Variants of a minibinder against an AsnC family transcriptional regulator

A site that combines a strand edge with the face of a helix poses two chemical problems. The backbone groups of the strand need hydrogen-bond partners, while the helix presents a mixture of nonpolar and charged side chains. The target, an AsnC family transcriptional regulator from Gammaproteobacteria, offered such a site to an 83-residue minibinder.

Target sequence: MKQNTDNLSRTDINILEELQGDSRITVSELAERVSLSDSPCWRRWKKLEQDGYITGYHASLDRKKLGLQVVGFSQVRLSRHHPTDTEKFEDAVNELSWVITCFCIAGDADYIVQIVAYDLDQYYERVSELRKLPSVFSIQSSIGIKEVKNTHRLPI

Starting binder sequence: SLEEEIDNFRGPLRIEVAENPDGERVVVEADREDGRIDITVRLLDADGDILLRFRFTFEESELKSPRFRSAFAMIDRMQRDIQ

Predicted complex (target, then binder):
């Protein structure tokens, strides 16, 4: 496995690995796990934050227990691809709280969008709203059936 | 009913369930294989280009489930929206 980020030591990688598992860990416990004393451990932790390797801390939520029973993956094609057209679409998508992922992709579609909803009726409403955004030509949506894996953990 | 046809079909099924004066059409296709039912719903423009497509997959054990019925409620709404 490649661990070659030019600016990271193996100890820094170990800190990131531990934090991916439990970000509520104390500095003392983290230091013990990565074989450092508290001061250098804390300093490395803060530097990882300052350098942008750690972008934030968030709770992981169970969407189904919260009633969000439907997830779908919508491929969006735009009718026009000038930068101003794509920027208008992207800006609009960024305002939609129920779009949890949006990637510009290579292929027949321009974007793939992950949408959550309480039920299929709401999902249809949300896709219909997405279709009305600037320059949208078509949307092809696949409804998620079984969530086999959904992790934010990166292989480092 | 569309739900009854989907519940009972044997071979590939294709049904146009709505068309409006502008030539837009809602078409439902279903295929059954290995205990699974695949349903594809398309909104087409007059030229046959896909404006919307939704794809659902159900296990045979899910027939008549709330999730199965919800898909048909969605299709029914899609039909109303083009009319």
């Amino acid at each position: 496995m490649k661990q070659n980020t030019d600016n990271l030591s193996r100890t820094d990688i170990n800190i990131l690995e531990e934090l991916q598992g439990d970000s509520r860990i104390t500095v003392s416990e983290l230091a013990e796990r990565v074989s450092l004393s508290d001061s250098p451990c804390w300093r490395r932790w803060k530097k990882l934050e300052q350098d942008g390797y750690i972008t934030g801390y968030h709770a992981s939520l169970d969407r189904k227990k919260l009633g969000l029973q439907v997830v779908g993956f919508s491929q969006v094609r735009l009718s026009r691809h000038h930068p101003t057209d794509t920027e208008k679409f992207e800006d609009a998508v960024n305002e939609l709280s129920w779009v949890i992922t949006c990637f510009c992709i290579a292929g027949d579609a321009d974007y793939i969008v992950q949408i959550v909803a309480y039920d299929l009726d709401q999902y249809y409403e949300r896709v219909s709203e997405l279709r009305k955004l600037p320059s949208v030509f078509s949307i092809q949506s696949s409804i998620g059936i079984k969530e086999v894996k959904n992790t934010h953990r990166l292989p480092i | 009913s569309l739900e009854e046809e989907i519940d009972n079909f044997r071979g590939p099924l294709r049904i146009e369930v709505a068309e409006n004066p502008d030539g837009e059409r809602v078409v439902v296709e279903a295929d059954r294989e290995d205990g699974r039912i695949d349903i594809t719903v398309r909104l087409l423009d007059a030229d046959g280009d896909i404006l919307l497509r939704f794809r659902f997959t159900f296990e045979e054990s899910e027939l008549k489930s709330p999730r199965f019925r919800s898909a048909f409620a969605m299709i029914d709404r899609m039909q109303r929206d083009i009319q």

In the starting design, strand 4 of the binder paired with the target backbone at Ile139, Ser141 and Ile143, and binder helix 2 lay against the target helix bearing Asp121 and Tyr124. All structures and effects on binding were computed, and none was tested experimentally. Each mutant was made from, and compared with, the working design, meaning the best design up to that point.

1. A73P replaced an alanine in binder helix 2 that had no consistent contact with the target. For binding, the change was predicted to be strongly beneficial, and it was carried forward. Pro73 rested against target Asp121. Binder Ser70 met target Asp119, and binder Arg67 and Ser70 gained hydrogen bonds to the target backbone at Gly144 and Leu120, respectively, although binder Arg77 lost its salt bridge to target Glu125. Proline restricts the backbone and may have reseated the helix.

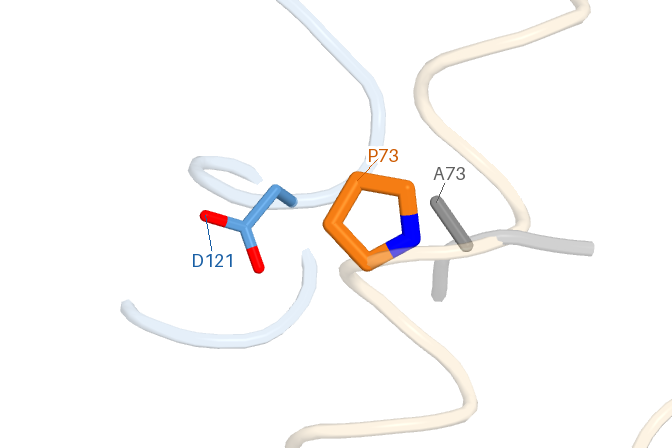
A73P beside target Asp121, with the old side chain in gray, the new one in orange and the target in blue. Throughout, dashed lines are the polar contacts of just the one model drawn; the description keeps to bonds found in a majority of the models.

2. R77Q removed a helix 2 arginine that formed a salt bridge with target Asp121 and lay against target Tyr124. The model indicated greatly impaired binding, so Arg77 stayed. Gln77 still touched Tyr124, but a neutral amide cannot form an ion pair, which probably accounted for much of the loss.

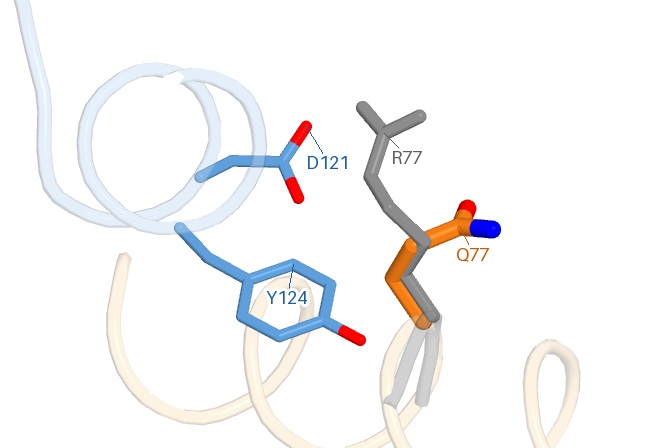
R77Q with target Asp121 and Tyr124.

3. S70R lengthened the helix 2 residue that touched target Asp119 and hydrogen-bonded to the backbone of target Leu120. In predicted binding, the mutant was severely impaired, and it was set aside. Arg70 only grazed both residues. Despite the nearby acid, a long cation apparently could not replace a small hydroxyl placed close to the target backbone.

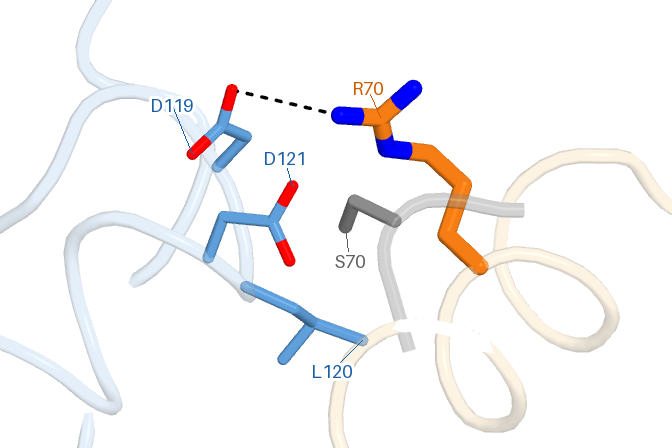
S70R near target Asp119, Leu120 and Asp121.

4. R53E reversed the charge of a strand 4 residue that paired with the backbone of target Ile139 and Ser141 and hydrogen-bonded to target Gln140. When it was introduced, predicted binding improved, and Glu53 joined the working design. The backbone pairing and contact with Gln140 persisted, without the Gln140 hydrogen bond in this model, and binder Met74 reached target Asp121. A better charge balance was possible, but the contacts gave no clear explanation.

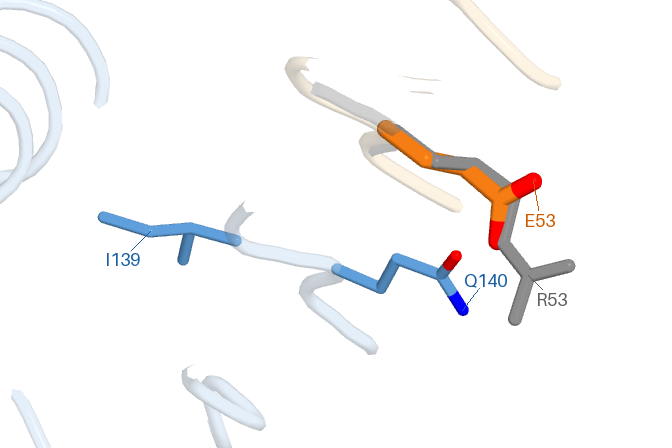
R53E alongside target Ile139 and Gln140.

5. M78F put an aromatic ring in place of a helix 2 methionine that rested on target Tyr124. The change was computed to be highly detrimental to binding and was dropped. Phe78 still met Tyr124, but binder Leu51, Arg67 and Ser70 lost contacts with target Arg131, Gly144 and Asp119, respectively. These scattered losses suggested that the rigid ring displaced the binder.

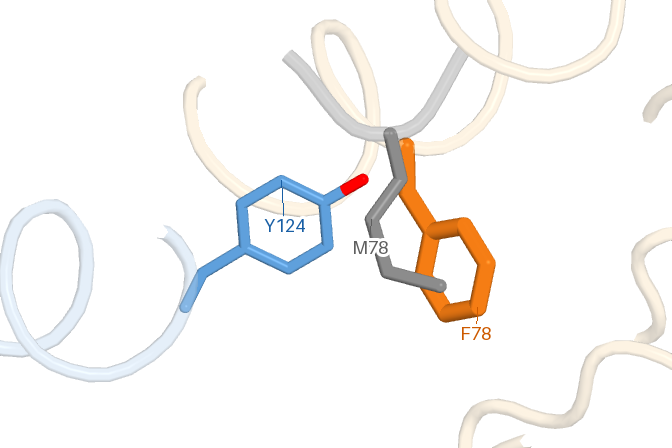
M78F next to target Tyr124.

6. D81E added a methylene to the helix 2 aspartate that touched and hydrogen-bonded to target Tyr124. Modeling returned impaired binding, and Asp81 was retained. Glu81 kept both interactions, while binder Leu51 lost contact with target Arg131. The local contacts did not explain the result, although a longer side chain may cost more to hold in position.

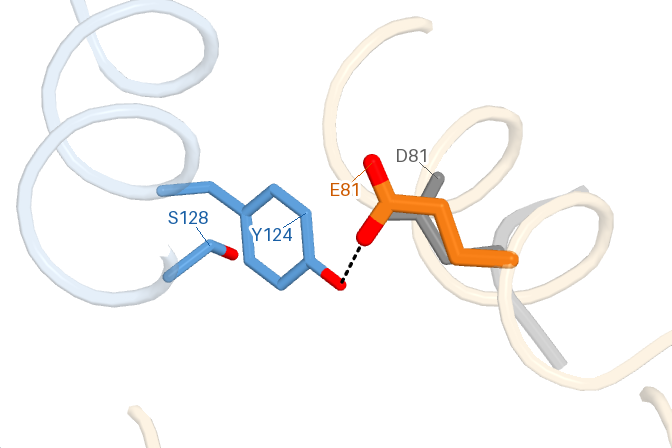
D81E with target Tyr124 and Ser128.

7. S70W substituted an indole for the binder hydroxyl that lay by target Asp119 and bonded to the backbone of target Leu120. The mutant was expected to bind far more weakly and was not kept. Trp70 touched Leu120 without the hydrogen bond, and the links from binder Arg67 to target Gly144 and binder Pro73 to target Asp121 disappeared. As with arginine, bulk seemed to prevent a close approach.

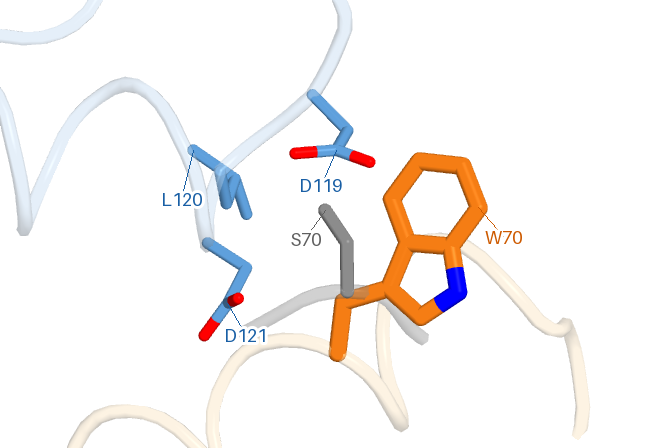
S70W beside target Asp119, Leu120 and Asp121.

8. A71Y enlarged a helix 2 alanine that only brushed target Leu120. With this change, modeled binding declined sharply, so Ala71 remained. Tyr71 made no better contact with Leu120, and binder Arg67 and Ser70 both lost their hydrogen bonds to the target backbone. The ring probably disturbed the seating of this part of the helix.

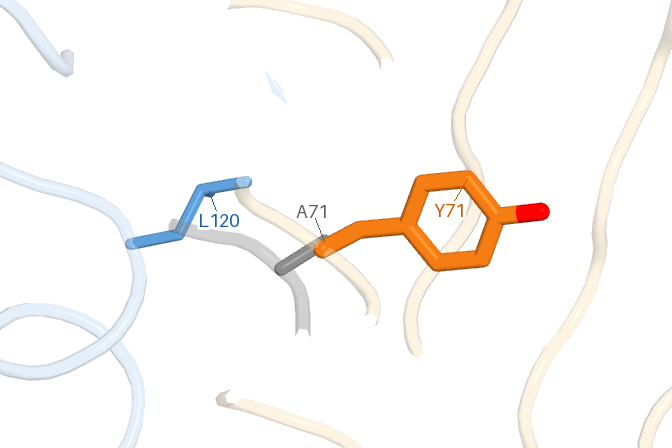
A71Y near target Leu120.

9. L51W replaced a strand 4 leucine that lay against target Arg131 and Phe137 and paired with the backbone of target Ile139. For predicted binding, the change was very detrimental, and it was discarded. Trp51 kept the pairing and the Arg131 contact but left Phe137, and binder Ile50 parted from target Gln140. The indole may have been too large for this end of the strand.

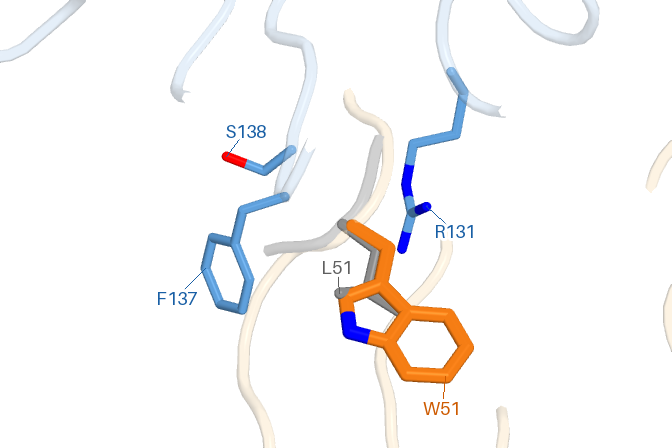
L51W with target Arg131, Phe137 and Ser138.

10. F56M exchanged a strand 4 ring, in contact with target Leu120 and Ile143, for a thioether chain. The calculation showed improved binding, and Met56 was carried forward. It touched the same residues, so the contacts alone did not account for the gain. A flexible nonpolar chain may have fitted these aliphatic neighbors more comfortably.

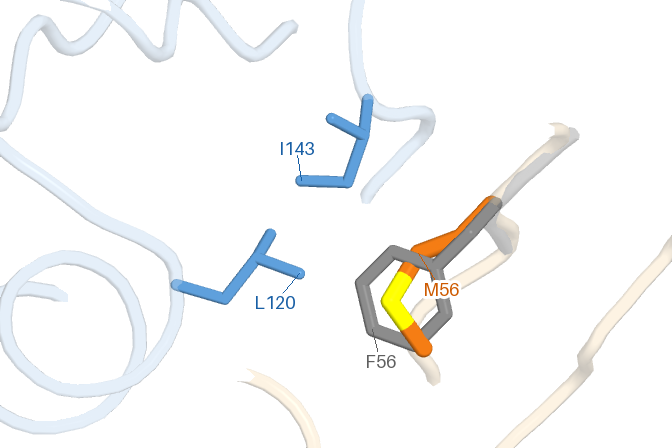
F56M beside target Leu120 and Ile143.

11. R77L placed a nonpolar residue where the binder arginine paired with target Asp121 and touched target Tyr124. In computed binding, the mutant was greatly impaired, and the working design stood. Leu77 contacted target Asp121, Tyr124 and Glu125 but offered the acids no countercharge. Together with R77Q, this suggested that packing could not substitute for the salt bridge.

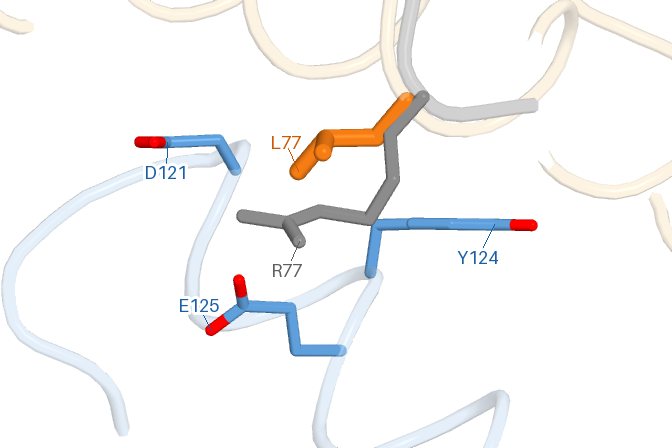
R77L with target Asp121, Tyr124 and Glu125.

12. L51V shortened the binder leucine that contacted target Arg131 and Phe137. On its introduction, predicted binding held roughly steady, and Leu51 was left in place. Val51 preserved the Arg131 contact and the backbone pairing with target Ile139. Since valine and tryptophan both lost Phe137, size was the likelier cause of the tryptophan penalty.

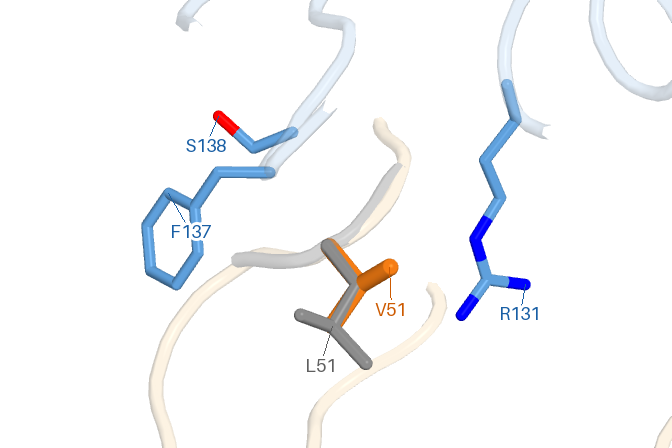
L51V near target Arg131, Phe137 and Ser138.

13. M74V replaced a helix 2 methionine that lay against target Leu120 and Tyr124. The change was predicted to be strongly detrimental to binding and was not adopted. Val74 touched both residues and target Asp121, but binder Leu51, Leu52 and Arg67 lost contacts with target Arg131, Ile139 and Gly144, respectively, while other contacts formed. The short, branched side chain, which is also less suited to helices, may have shifted the whole interface.

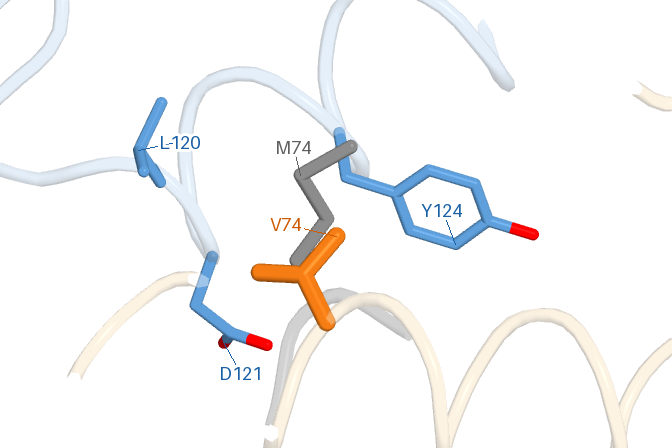
M74V with target Leu120, Asp121 and Tyr124.

14. R55L removed the charge from a strand 4 residue that paired with the backbone of target Ser141 and Ile143. The model gave essentially unaltered binding, and Arg55 stayed. Leu55 made the same hydrogen bonds, consistent with a position that contributed mainly through its backbone.

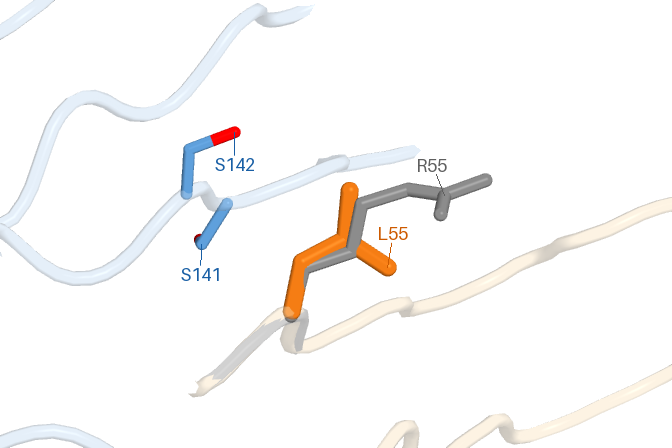
R55L alongside target Ser141 and Ser142.

15. L52M altered a strand 4 leucine that touched target Arg131 and Ile139. In expected binding, the mutant was about unchanged, and it was not carried forward. Met52 kept Arg131 and traded Ile139 for target Tyr124, so one nonpolar contact plausibly made up for another.

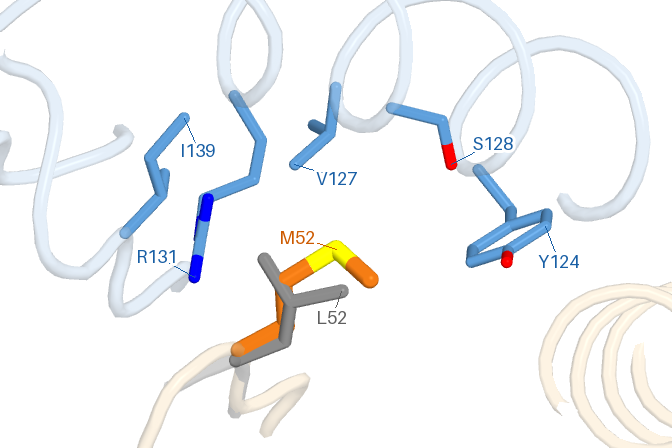
L52M among target Tyr124, Val127, Ser128, Arg131 and Ile139.

16. D49P replaced a binder loop aspartate that made only glancing contact with target Phe137. With proline introduced, computed binding stayed about level, and Asp49 remained. Pro49 was equally peripheral, which probably explained why neither the lost charge nor the added rigidity mattered much.

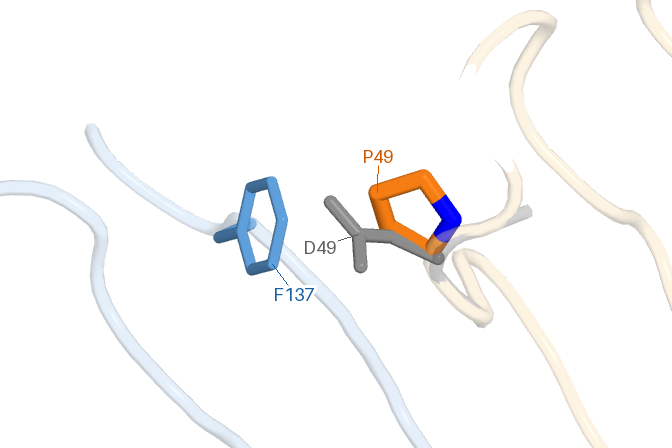
D49P near target Phe137.

17. L52D put a carboxylate where the binder leucine met target Arg131 and Ile139. For modeled binding, the change was detrimental, and Leu52 was kept. Asp52 formed a salt bridge with Arg131 but gave up the nonpolar packing that leucine and methionine had both supplied. The ion pair apparently did not repay that loss and the cost of stripping water from a charge.

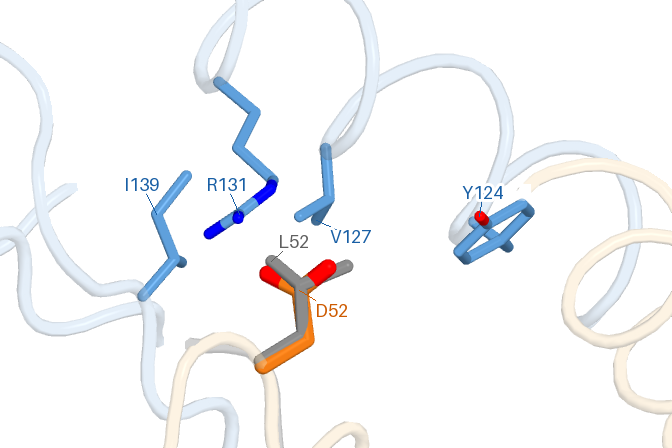
L52D with target Tyr124, Val127, Arg131 and Ile139.

18. T57E made an acid of the strand 4 threonine that rested against target Ile145. The prediction was for largely unaltered binding, so Thr57 was retained. Glu57 also touched Ile145, perhaps through its methylene groups while its charge stayed in solvent.

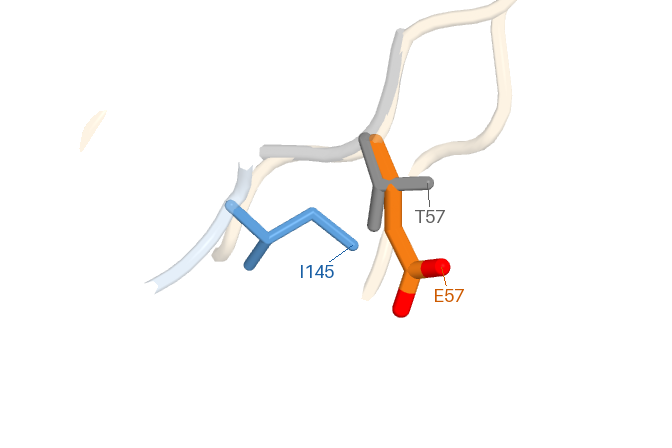
T57E beside target Ile145.

19. M74L substituted a residue of similar size for the binder methionine on target Leu120 and Tyr124. The mutant was predicted to be much impaired in binding, and Met74 stayed. Leu74 kept both partners, and binder Arg77 added packing against target Asp121, leaving the loss unexplained by contacts. Given the valine result, the position may have required the reach and flexibility of an unbranched chain.

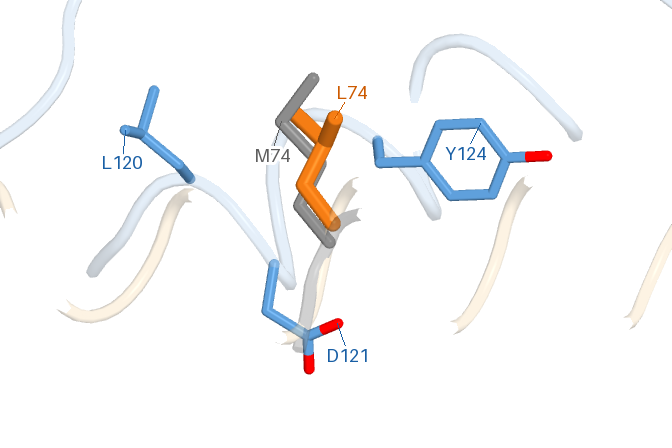
M74L near target Leu120, Asp121 and Tyr124.

The best design overall was R53E/F56M/A73P. It was predicted to bind far better than the starting design, and its interface was modeled with confidence.

Final binder sequence: SLEEEIDNFRGPLRIEVAENPDGERVVVEADREDGRIDITVRLLDADGDILLEFRMTFEESELKSPRFRSAFPMIDRMQRDIQ

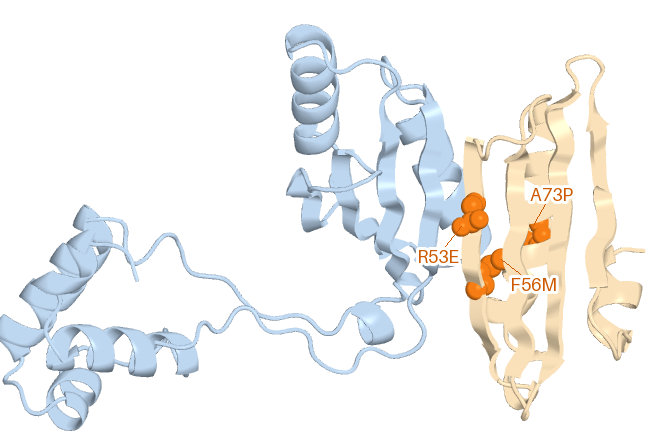
The final complex, with the target in pale blue, the binder in pale orange and the R53E/F56M/A73P side chains as orange spheres.

The predictions favored a binder that paired a strand with the target and seated a helix closely beside it. Binder positions 51, 53 and 55 supplied backbone hydrogen bonds to target Ile139, Ser141 and Ile143. Leucine or valine suited position 51, glutamate outperformed arginine at 53, and either arginine or leucine served at 55. Nonpolar packing came from leucine or methionine at 52, methionine in preference to phenylalanine at 56, and Phe54, which lay against target Tyr123, Tyr124 and Val127 but was never varied. Binder positions 49 and 57 tolerated the changes tried.

On the binder helix, the models favored small residues at 70 and 71, with Ser70 bonding to the backbone of target Leu120, and proline at 73. They also favored flexible methionines at 74 and 78 against target Tyr124, arginine at 77 to pair with target Asp121, and aspartate at 81 to hydrogen-bond with Tyr124. The binder features to avoid, by these predictions, were bulky side chains at 51, 70 and 71, branching at 74, an aromatic ring at 78, an acid at 52, a longer acid at 81 and loss of the positive charge at 77.